Student: The target is a HEPN domain-containing protein from a Candidatus Woesearchaeota archaeon.

Target sequence: MKCFMEKHHFEQAKLWLEGAKYIASCATEDNNKYAVAVAMAVHSIIKANDTLTYKYLQEVAKRHDEAPKLFEEAIKRHGLDGKSSYKHIIYEAIGNKAKAEYRGAFFSKNDFESIRRNAEKFIKMIEELV

Starting minibinder sequence: MVKKKDVEVIEEDGKLYAIIQGKTFDLSGQKSSDNLVPIDLKLDEVEFVYLNKIDPDEPNGYFLSIFTKDGRMFAIKVSDVEEV

Co-folded model of the target and the binder:
């Protein structure tokens, strides 16, 4: 097992999420902090998915929008069907990334808290599998 | 029929529609807001939809993301789409 790349991706996922929480907790009243925090939480989900797909498929998504397909492939080929519902967390993360790239998009504290909870659930699920 | 908590996507007469809070929006021939590629999808190609609120004060101020089974994504600002 080449666990170095799995461990690398998983450690990055955790750091991206901790960074997101740190930025969201800043005292600034500039709501742009939530846009930044959401972007970091999105990246944490993608890196956690890379951990899974590297372990089971020896590949990672080259583009973020390919991540759900690789997740499903890993699940199906390795008998992890009990985890298939977690793909929705990846889709929602990509949807938030697409919104963040749209000019003038607003992110609230609640928007961040929603993806933060999903990122924590996703990372916990990945930790159990790697 | 592809449904998420606050949005439903349906097909009727070969056209794709989004239903959001009782309002119907014709998605056929609309261009993705991000890359201007026309949305030319059948319902059975759609795997997941996700609705974001862009602007809480704008009527129909939603951002709709449509994900296909083959890994494509389409993004639509709903306020730009004609209500049926």
């Amino acid at each position: 097992m080449k666990c170095f790349m799995e461990k690398h991706h998983f450690e990055q996922a955790k750091l991206w999420l901790e960074g997101a929480k740190y930025i969201a907790s800043c005292a600034t009243e500039d709501n742009n902090k939530y846009a930044v925090a959401v972007a970091m939480a999105v990246h944490s989900i993608i890196k956690a998915n890379d951990t899974l797909t590297y372990k089971y498929l020896q590949e990672v998504a080259k583009r973020h929008d390919e991540a759900p397909k690789l997740f499903e492939e890993a699940i199906k080929r390795h008998g992890l069907d009990g985890k298939s519902s977690y793909k929705h967390i990846i889709y929602e993360a990509i949807g938030n990334k697409a919104k963040a790239e749209y000019r003038g998009a607003f992110f609230s504290k609640n928007d961040f808290e929603s993806i933060r909870r999903n990122a924590e659930k996703f990372i916990k699920m990945i930790e159990e599998l790697v | 029929m592809v449904k998420k908590k606050d949005v439903e996507v349906i097909e009727e007469d070969g056209k794709l529609y989004a239903i959001i809070q009782g309002k119907t929006f014709d998605l056929s021939g609309q261009k993705s807001s991000d890359n201007l590629v026309p949305i030319d999808l059948k319902l059975d190609e759609v795997e997941f939809v996700y609705l974001n609120k862009i602007d809480p004060d704008e009527p129909n101020g939603y951002f709709l993301s449509i994900f296909t089974k083959d890994g494509r994504m389409f993004a639509i600002k709903v306020s730009d789409v004609e209500e049926v």

Tutor: Every structure and binding outcome here comes from computation rather than from experimental measurement.

Student: The first variant swaps the binder's F to I at position 48, on strand 5, where the ring rests against the target's H88, Y91 and E92. What happens?

Tutor: Predicted binding is far weaker, and the variant cannot be placed reliably on the target, so there are no new contacts to describe. Isoleucine is also hydrophobic, but its branched shape may fit this helical surface poorly. The starting design remains the template, the best design so far, on which each swap is made.

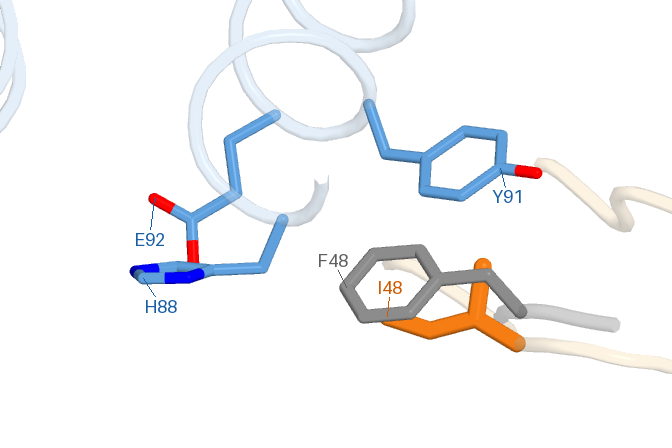
F to I at position 48 near the target's H88, Y91 and E92, with the old side chain gray, the new one orange and target residues blue. Dashes in these pictures mark polar contacts in a single prediction; only those that persist from model to model count as bonds in the text.

Student: On the same strand, N52 hydrogen bonds to the target's N96 and leans on its K99. What about N to D at position 52?

Tutor: The swap weakens predicted binding, and no dependable arrangement of the complex emerges. A negative charge looks reasonable beside a lysine, but aspartate lacks the amide's hydrogen bond donor, which may matter to the target's N96. The template keeps N52.

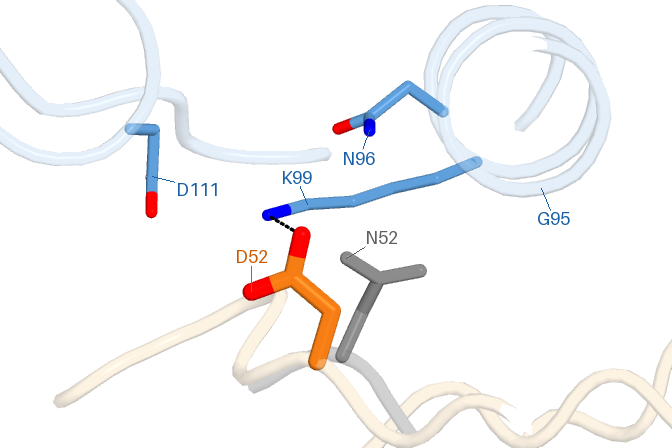
N to D at position 52, with the target's G95, N96, K99 and D111.

Student: K77, on binder strand 7, lies against the target's Y102. How does K to M at position 77 fare?

Tutor: Predicted binding is essentially unchanged. Methionine touches the same tyrosine, suggesting that this contact relies on the long side chain more than on its charge. The swap is not carried forward.

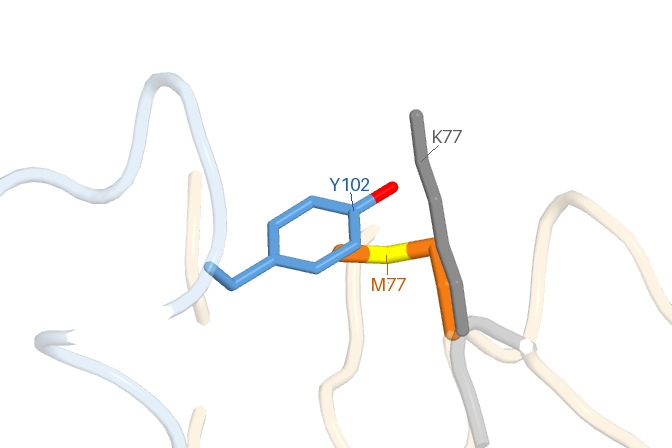
K to M at position 77 beside the target's Y102.

Student: On strand 1, the binder's K4 forms a salt bridge with the target's E92. What does K to Y at position 4 do?

Tutor: It makes predicted binding stronger, and this variant becomes the template. Y4 rests on the target's E92 and hydrogen bonds to it, while the binder's K5 takes over the salt bridge. That fuller engagement probably outweighs the losses elsewhere: binder E47 drops its hydrogen bond to target Y91, and binder F48 and Y50 lose touch with target E92 and G95, respectively.

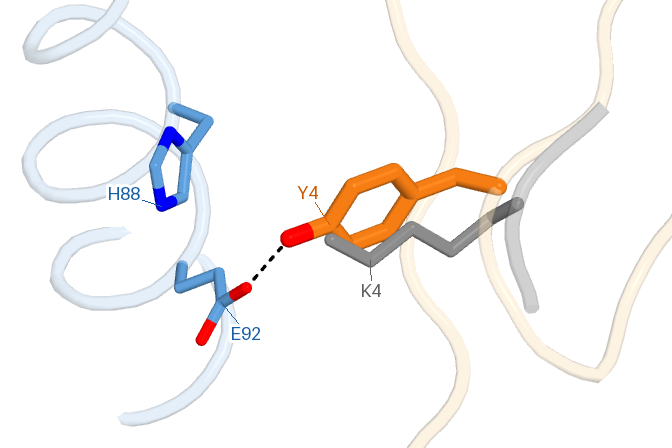
K to Y at position 4, with the target's H88 and E92.

Student: In this template, F48 contacts the target's H88 and Y91. What comes of F to I at position 48 with Y4 present?

Tutor: Predicted binding is again much weaker, with no trustworthy placement of the binder. Y4 apparently cannot make up for this swap, so F48 stays.

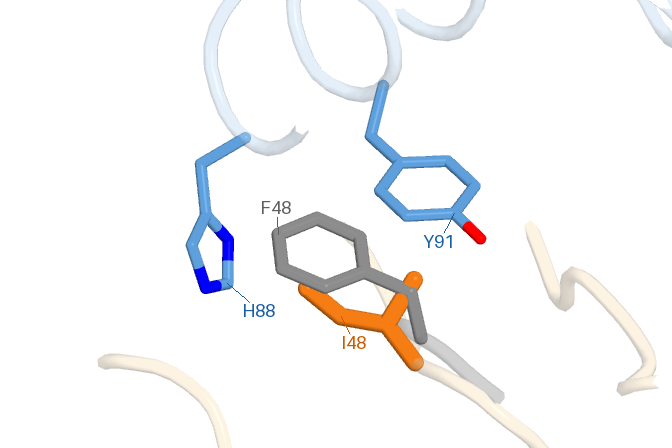
F to I at position 48, with the target's H88 and Y91.

Student: And F to V at position 48, offering a smaller side chain to the same target pair, H88 and Y91?

Tutor: Far weaker predicted binding results, and the bound arrangement is uncertain. Valine, like isoleucine, branches right beside the backbone, which may be an awkward substitute for a flat ring. The template is unchanged.

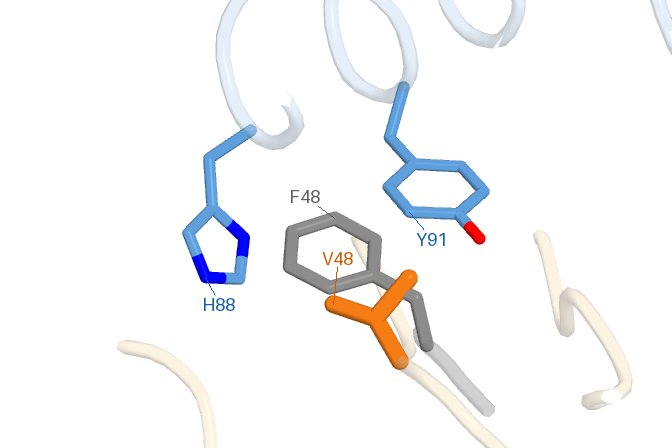
F to V at position 48 near the target's H88 and Y91.

Student: Y50, also on binder strand 5, sits against the target's E92. What about Y to H at position 50?

Tutor: Predicted binding is weaker, so Y50 stays. Histidine touches the target's E92 and G95, binder E47 regains its hydrogen bond to target Y91, and binder F48 meets target E92 again. However, binder N52 loses its hydrogen bond to target N96, and binder M73 leaves target A98. The smaller ring may shift how the sheet sits on the helix.

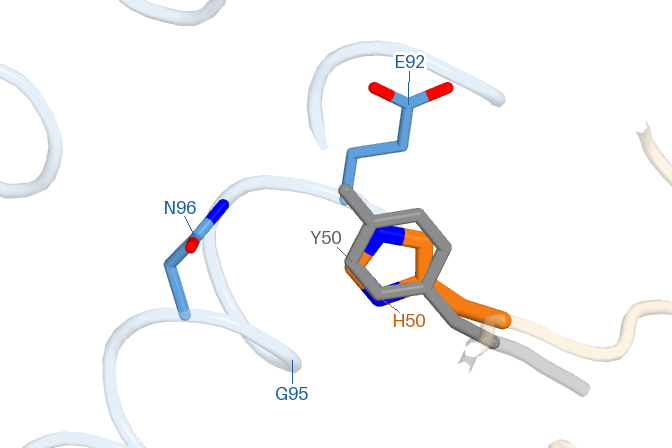
Y to H at position 50, with the target's E92, G95 and N96.

Student: F to G at position 48 removes the side chain that meets the target's H88 and Y91. What follows?

Tutor: Predicted binding weakens, though less than with isoleucine or valine, and F48 is retained. Glycine only grazes target Y91, and the binder's Y4 and K5 lose their hold on target E92, while its F67 picks up target P68. Perhaps losing the ring is costly in itself, and a branched replacement is harder to accommodate than a gap.

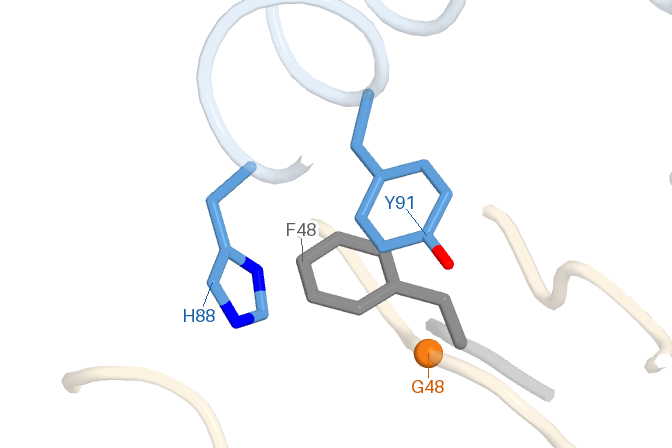
F to G at position 48 beside the target's H88 and Y91.

Student: In a binder loop, P56 touches the target's F106. How does P to F at position 56 turn out?

Tutor: There is no real change in predicted binding, and the template keeps proline. The new ring finds no lasting contact with the target. Binder I54 loses its backbone hydrogen bond with target F106, while binder K77 gains a hydrogen bond to target Y102, so the changes may cancel.

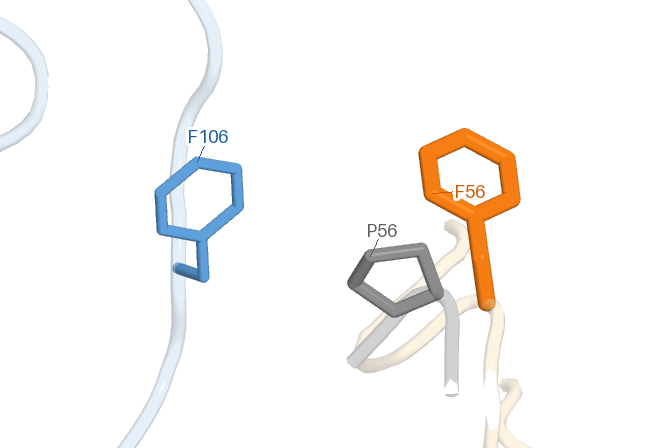
P to F at position 56, with the target's F106.

Student: E47, on binder strand 5, makes a salt bridge with the target's K87 and rests on its Y91. What does E to D at position 47 give?

Tutor: Predicted binding is stronger, and D47 joins Y4 in the template. Aspartate preserves those contacts and adds a hydrogen bond to the target's Y91. The shorter side chain probably holds its carboxylate where it can serve the lysine and the tyrosine together.

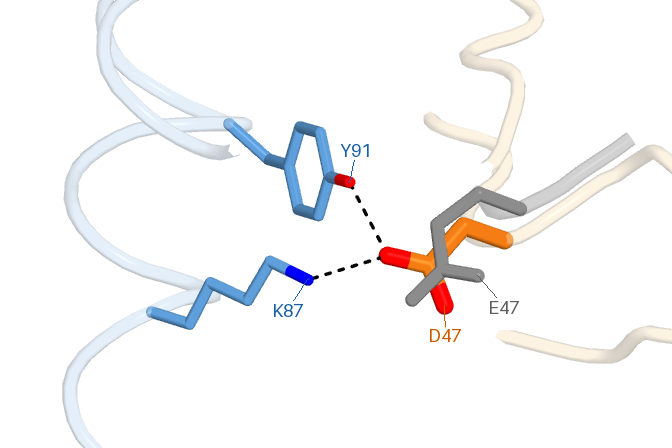
E to D at position 47, with the target's K87 and Y91.

Student: With D47 next door, F48 still lies on the target's H88 and Y91. What does F to I at position 48 do in this setting?

Tutor: Once more, predicted binding is far weaker and the complex has no reliable structure. The same result on different templates suggests that the difficulty belongs to this position itself. The swap is dropped.

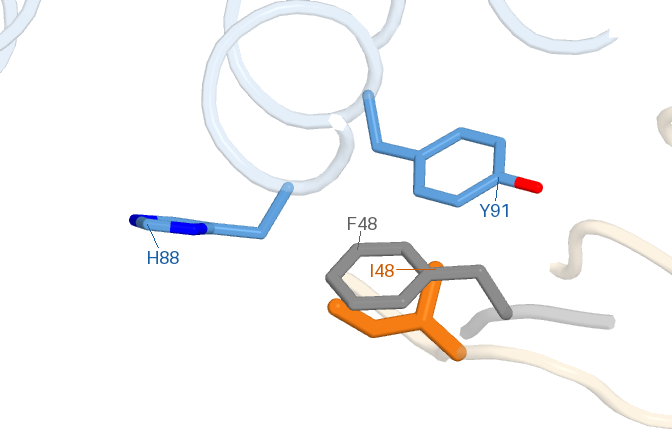
F to I at position 48, shown with the target's H88 and Y91.

Student: F67, on binder strand 6, presses against the target's Y91 and I94. What about F to Y at position 67?

Tutor: That variant has weaker predicted binding and is set aside. Tyrosine keeps the packing and hydrogen bonds to the target's backbone at Y91 and G95. Yet binder N52 loses its hydrogen bond to target N96, and binder P56 parts from target F106. Making room for the hydroxyl may displace other parts of the interface.

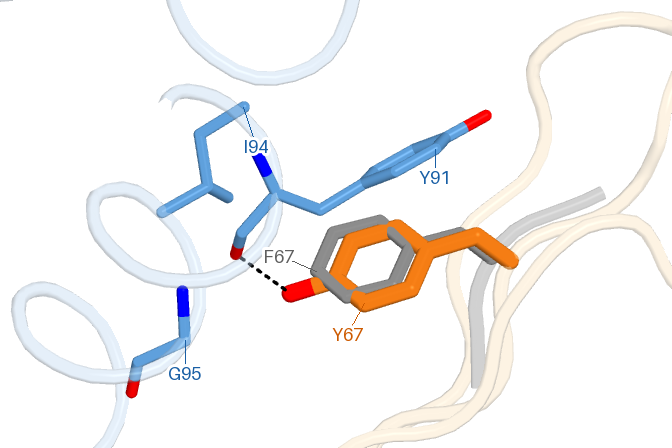
F to Y at position 67, with the target's Y91, I94 and G95.

Student: The binder's Y50 still touches the target's E92. How does Y to H at position 50 fare now that the template carries D47?

Tutor: It comes out weaker in predicted binding here too, so tyrosine remains. Histidine again reaches the target's E92 and G95, and the hydrogen bond from binder N52 to target N96 again disappears. That recurring loss is a plausible part of the cost.

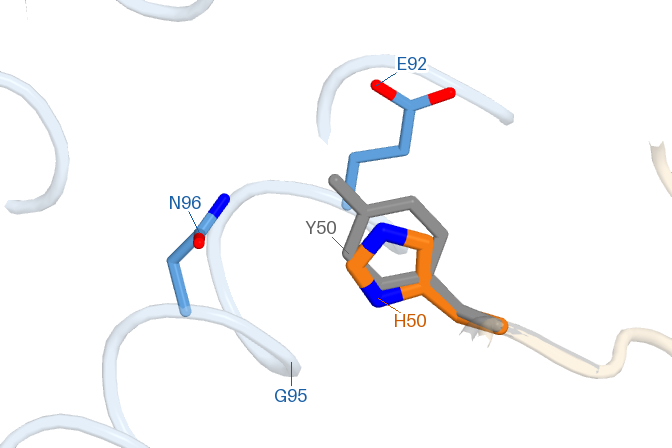
Y to H at position 50 near the target's E92, G95 and N96.

Student: On strand 6, the binder's F63 sits among the target's A98, K99 and Y102. What happens with F to L at position 63?

Tutor: Predicted binding strengthens, and the template now carries L63 along with Y4 and D47. Leucine touches the same target residues, so the contacts alone do not explain the gain. A smaller hydrophobic side chain may simply settle better where the target's helix gives way to a loop.

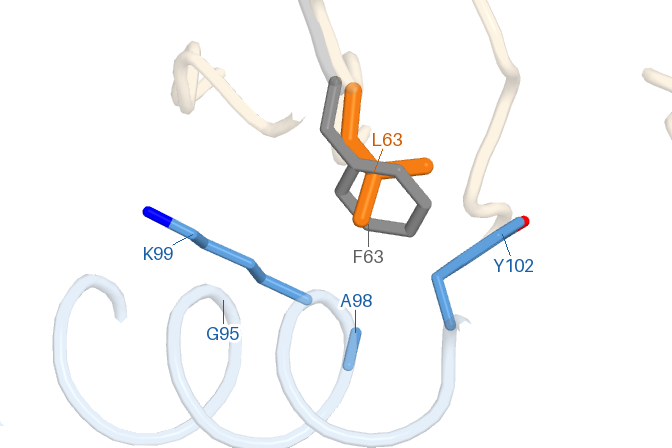
F to L at position 63, with the target's G95, A98, K99 and Y102.

Student: The binder's Y4 lies against the target's E92 and hydrogen bonds to it. What about Y to R at position 4, placing a positive charge there?

Tutor: Predicted binding is weaker with arginine, and Y4 is kept. R4 forms a salt bridge with target E92, which binder F48 also touches again, but binder K5 loses its own bridge. As with the original lysine, a positive residue here seems to take the place of K5, whereas tyrosine works alongside it.

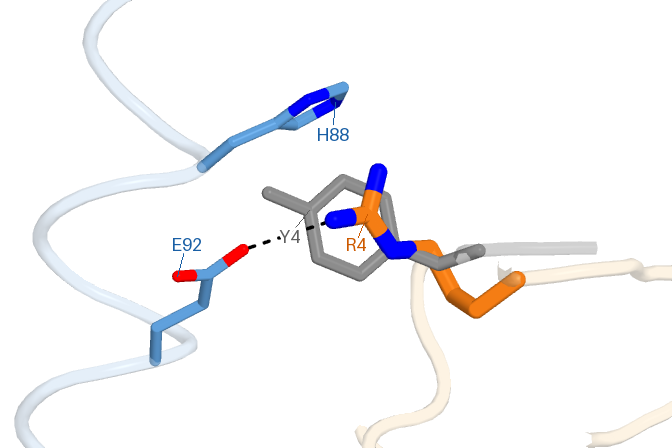
Y to R at position 4, with the target's H88 and E92.

Student: What does F to L at position 67 do, where the binder's ring meets the target's Y91 and I94?

Tutor: It leaves predicted binding far weaker, so F67 stays. Leucine still reaches the same residues, and the contacts offer no clear cause. Taken with the tyrosine variant, this suggests a site suited to a broad aromatic face without a polar tip.

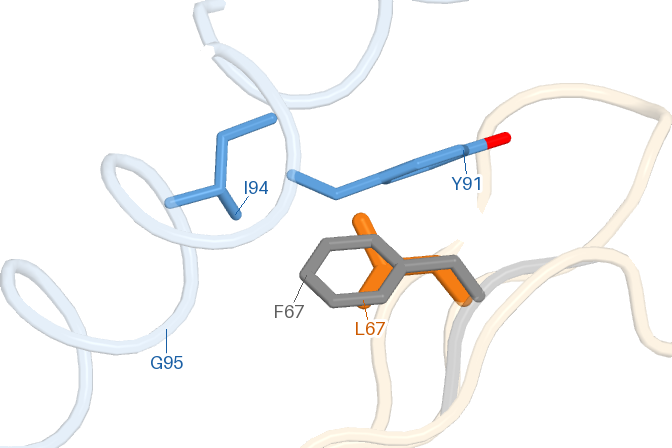
F to L at position 67 near the target's Y91, I94 and G95.

Student: The binder's loop residue I54 leans on the target's K99 and shares a backbone-to-backbone hydrogen bond with its F106. How about I to W at position 54?

Tutor: Weaker binding is predicted, and the template keeps isoleucine. Tryptophan still touches target K99, but the backbone bond is gone. Its bulk may push the loop out of position, which is one way a side chain can affect a backbone contact.

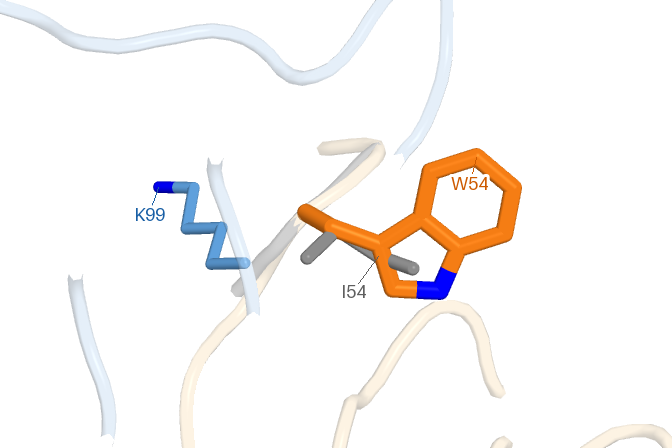
I to W at position 54 beside the target's K99.

Student: In the current template, Y50 covers the target's E92 and G95. What comes of Y to R at position 50?

Tutor: Predicted binding becomes much weaker, and the swap is not kept. Arginine touches target E92 without forming a salt bridge and no longer reaches target G95. Glycine leaves a flat patch on a helix, which tyrosine's broad ring probably covers better than a flexible chain or the smaller histidine.

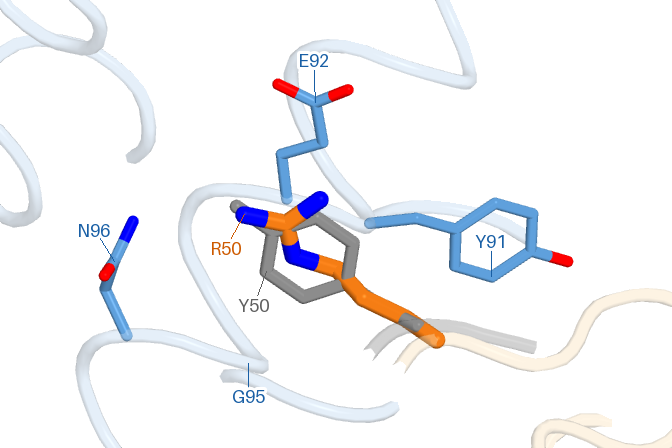
Y to R at position 50, with the target's Y91, E92, G95 and N96.

Student: Which design is best overall?

Tutor: It is the template carrying K to Y at position 4, E to D at position 47 and F to L at position 63. Its predicted binding is far stronger than the starting design's, and its interface is modelled with confidence.

Final sequence: MVKYKDVEVIEEDGKLYAIIQGKTFDLSGQKSSDNLVPIDLKLDEVDFVYLNKIDPDEPNGYLLSIFTKDGRMFAIKVSDVEEV

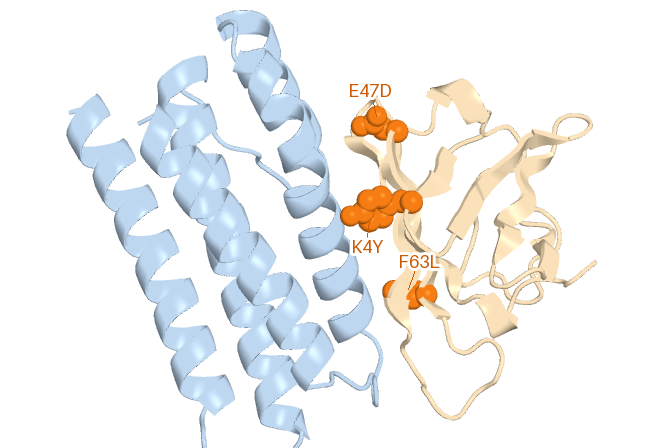
The whole final complex, with the target pale blue, the binder pale orange and the side chains that differ from the start as orange spheres.

Student: What does this target want from a binder, then?

Tutor: The predictions favor a sheet that lays aromatic rings along the target's helix: binder F48 on target H88 and Y91, binder F67 on target Y91 and I94, and binder Y50 on target E92 and G95. At binder position 63, facing the target's A98, K99 and Y102, they prefer leucine to phenylalanine.

Around that core, they favor a short acid at binder position 47 for the target's K87 and Y91, tyrosine at position 4 beside K5 for the target's E92, and a neutral amide at position 52 for the target's N96. Isoleucine at position 54 lets the loop pair with the backbone of target F106. Binder positions 56 and 77 tolerate the swaps tried, without gain.

The largest predicted losses come from isoleucine or valine at binder position 48, leucine at 67 and arginine at 50. The predictions also argue against glycine at 48, histidine at 50, aspartate at 52, tryptophan at 54, tyrosine at 67 and arginine at 4, even where the swap brings a new hydrogen bond or salt bridge.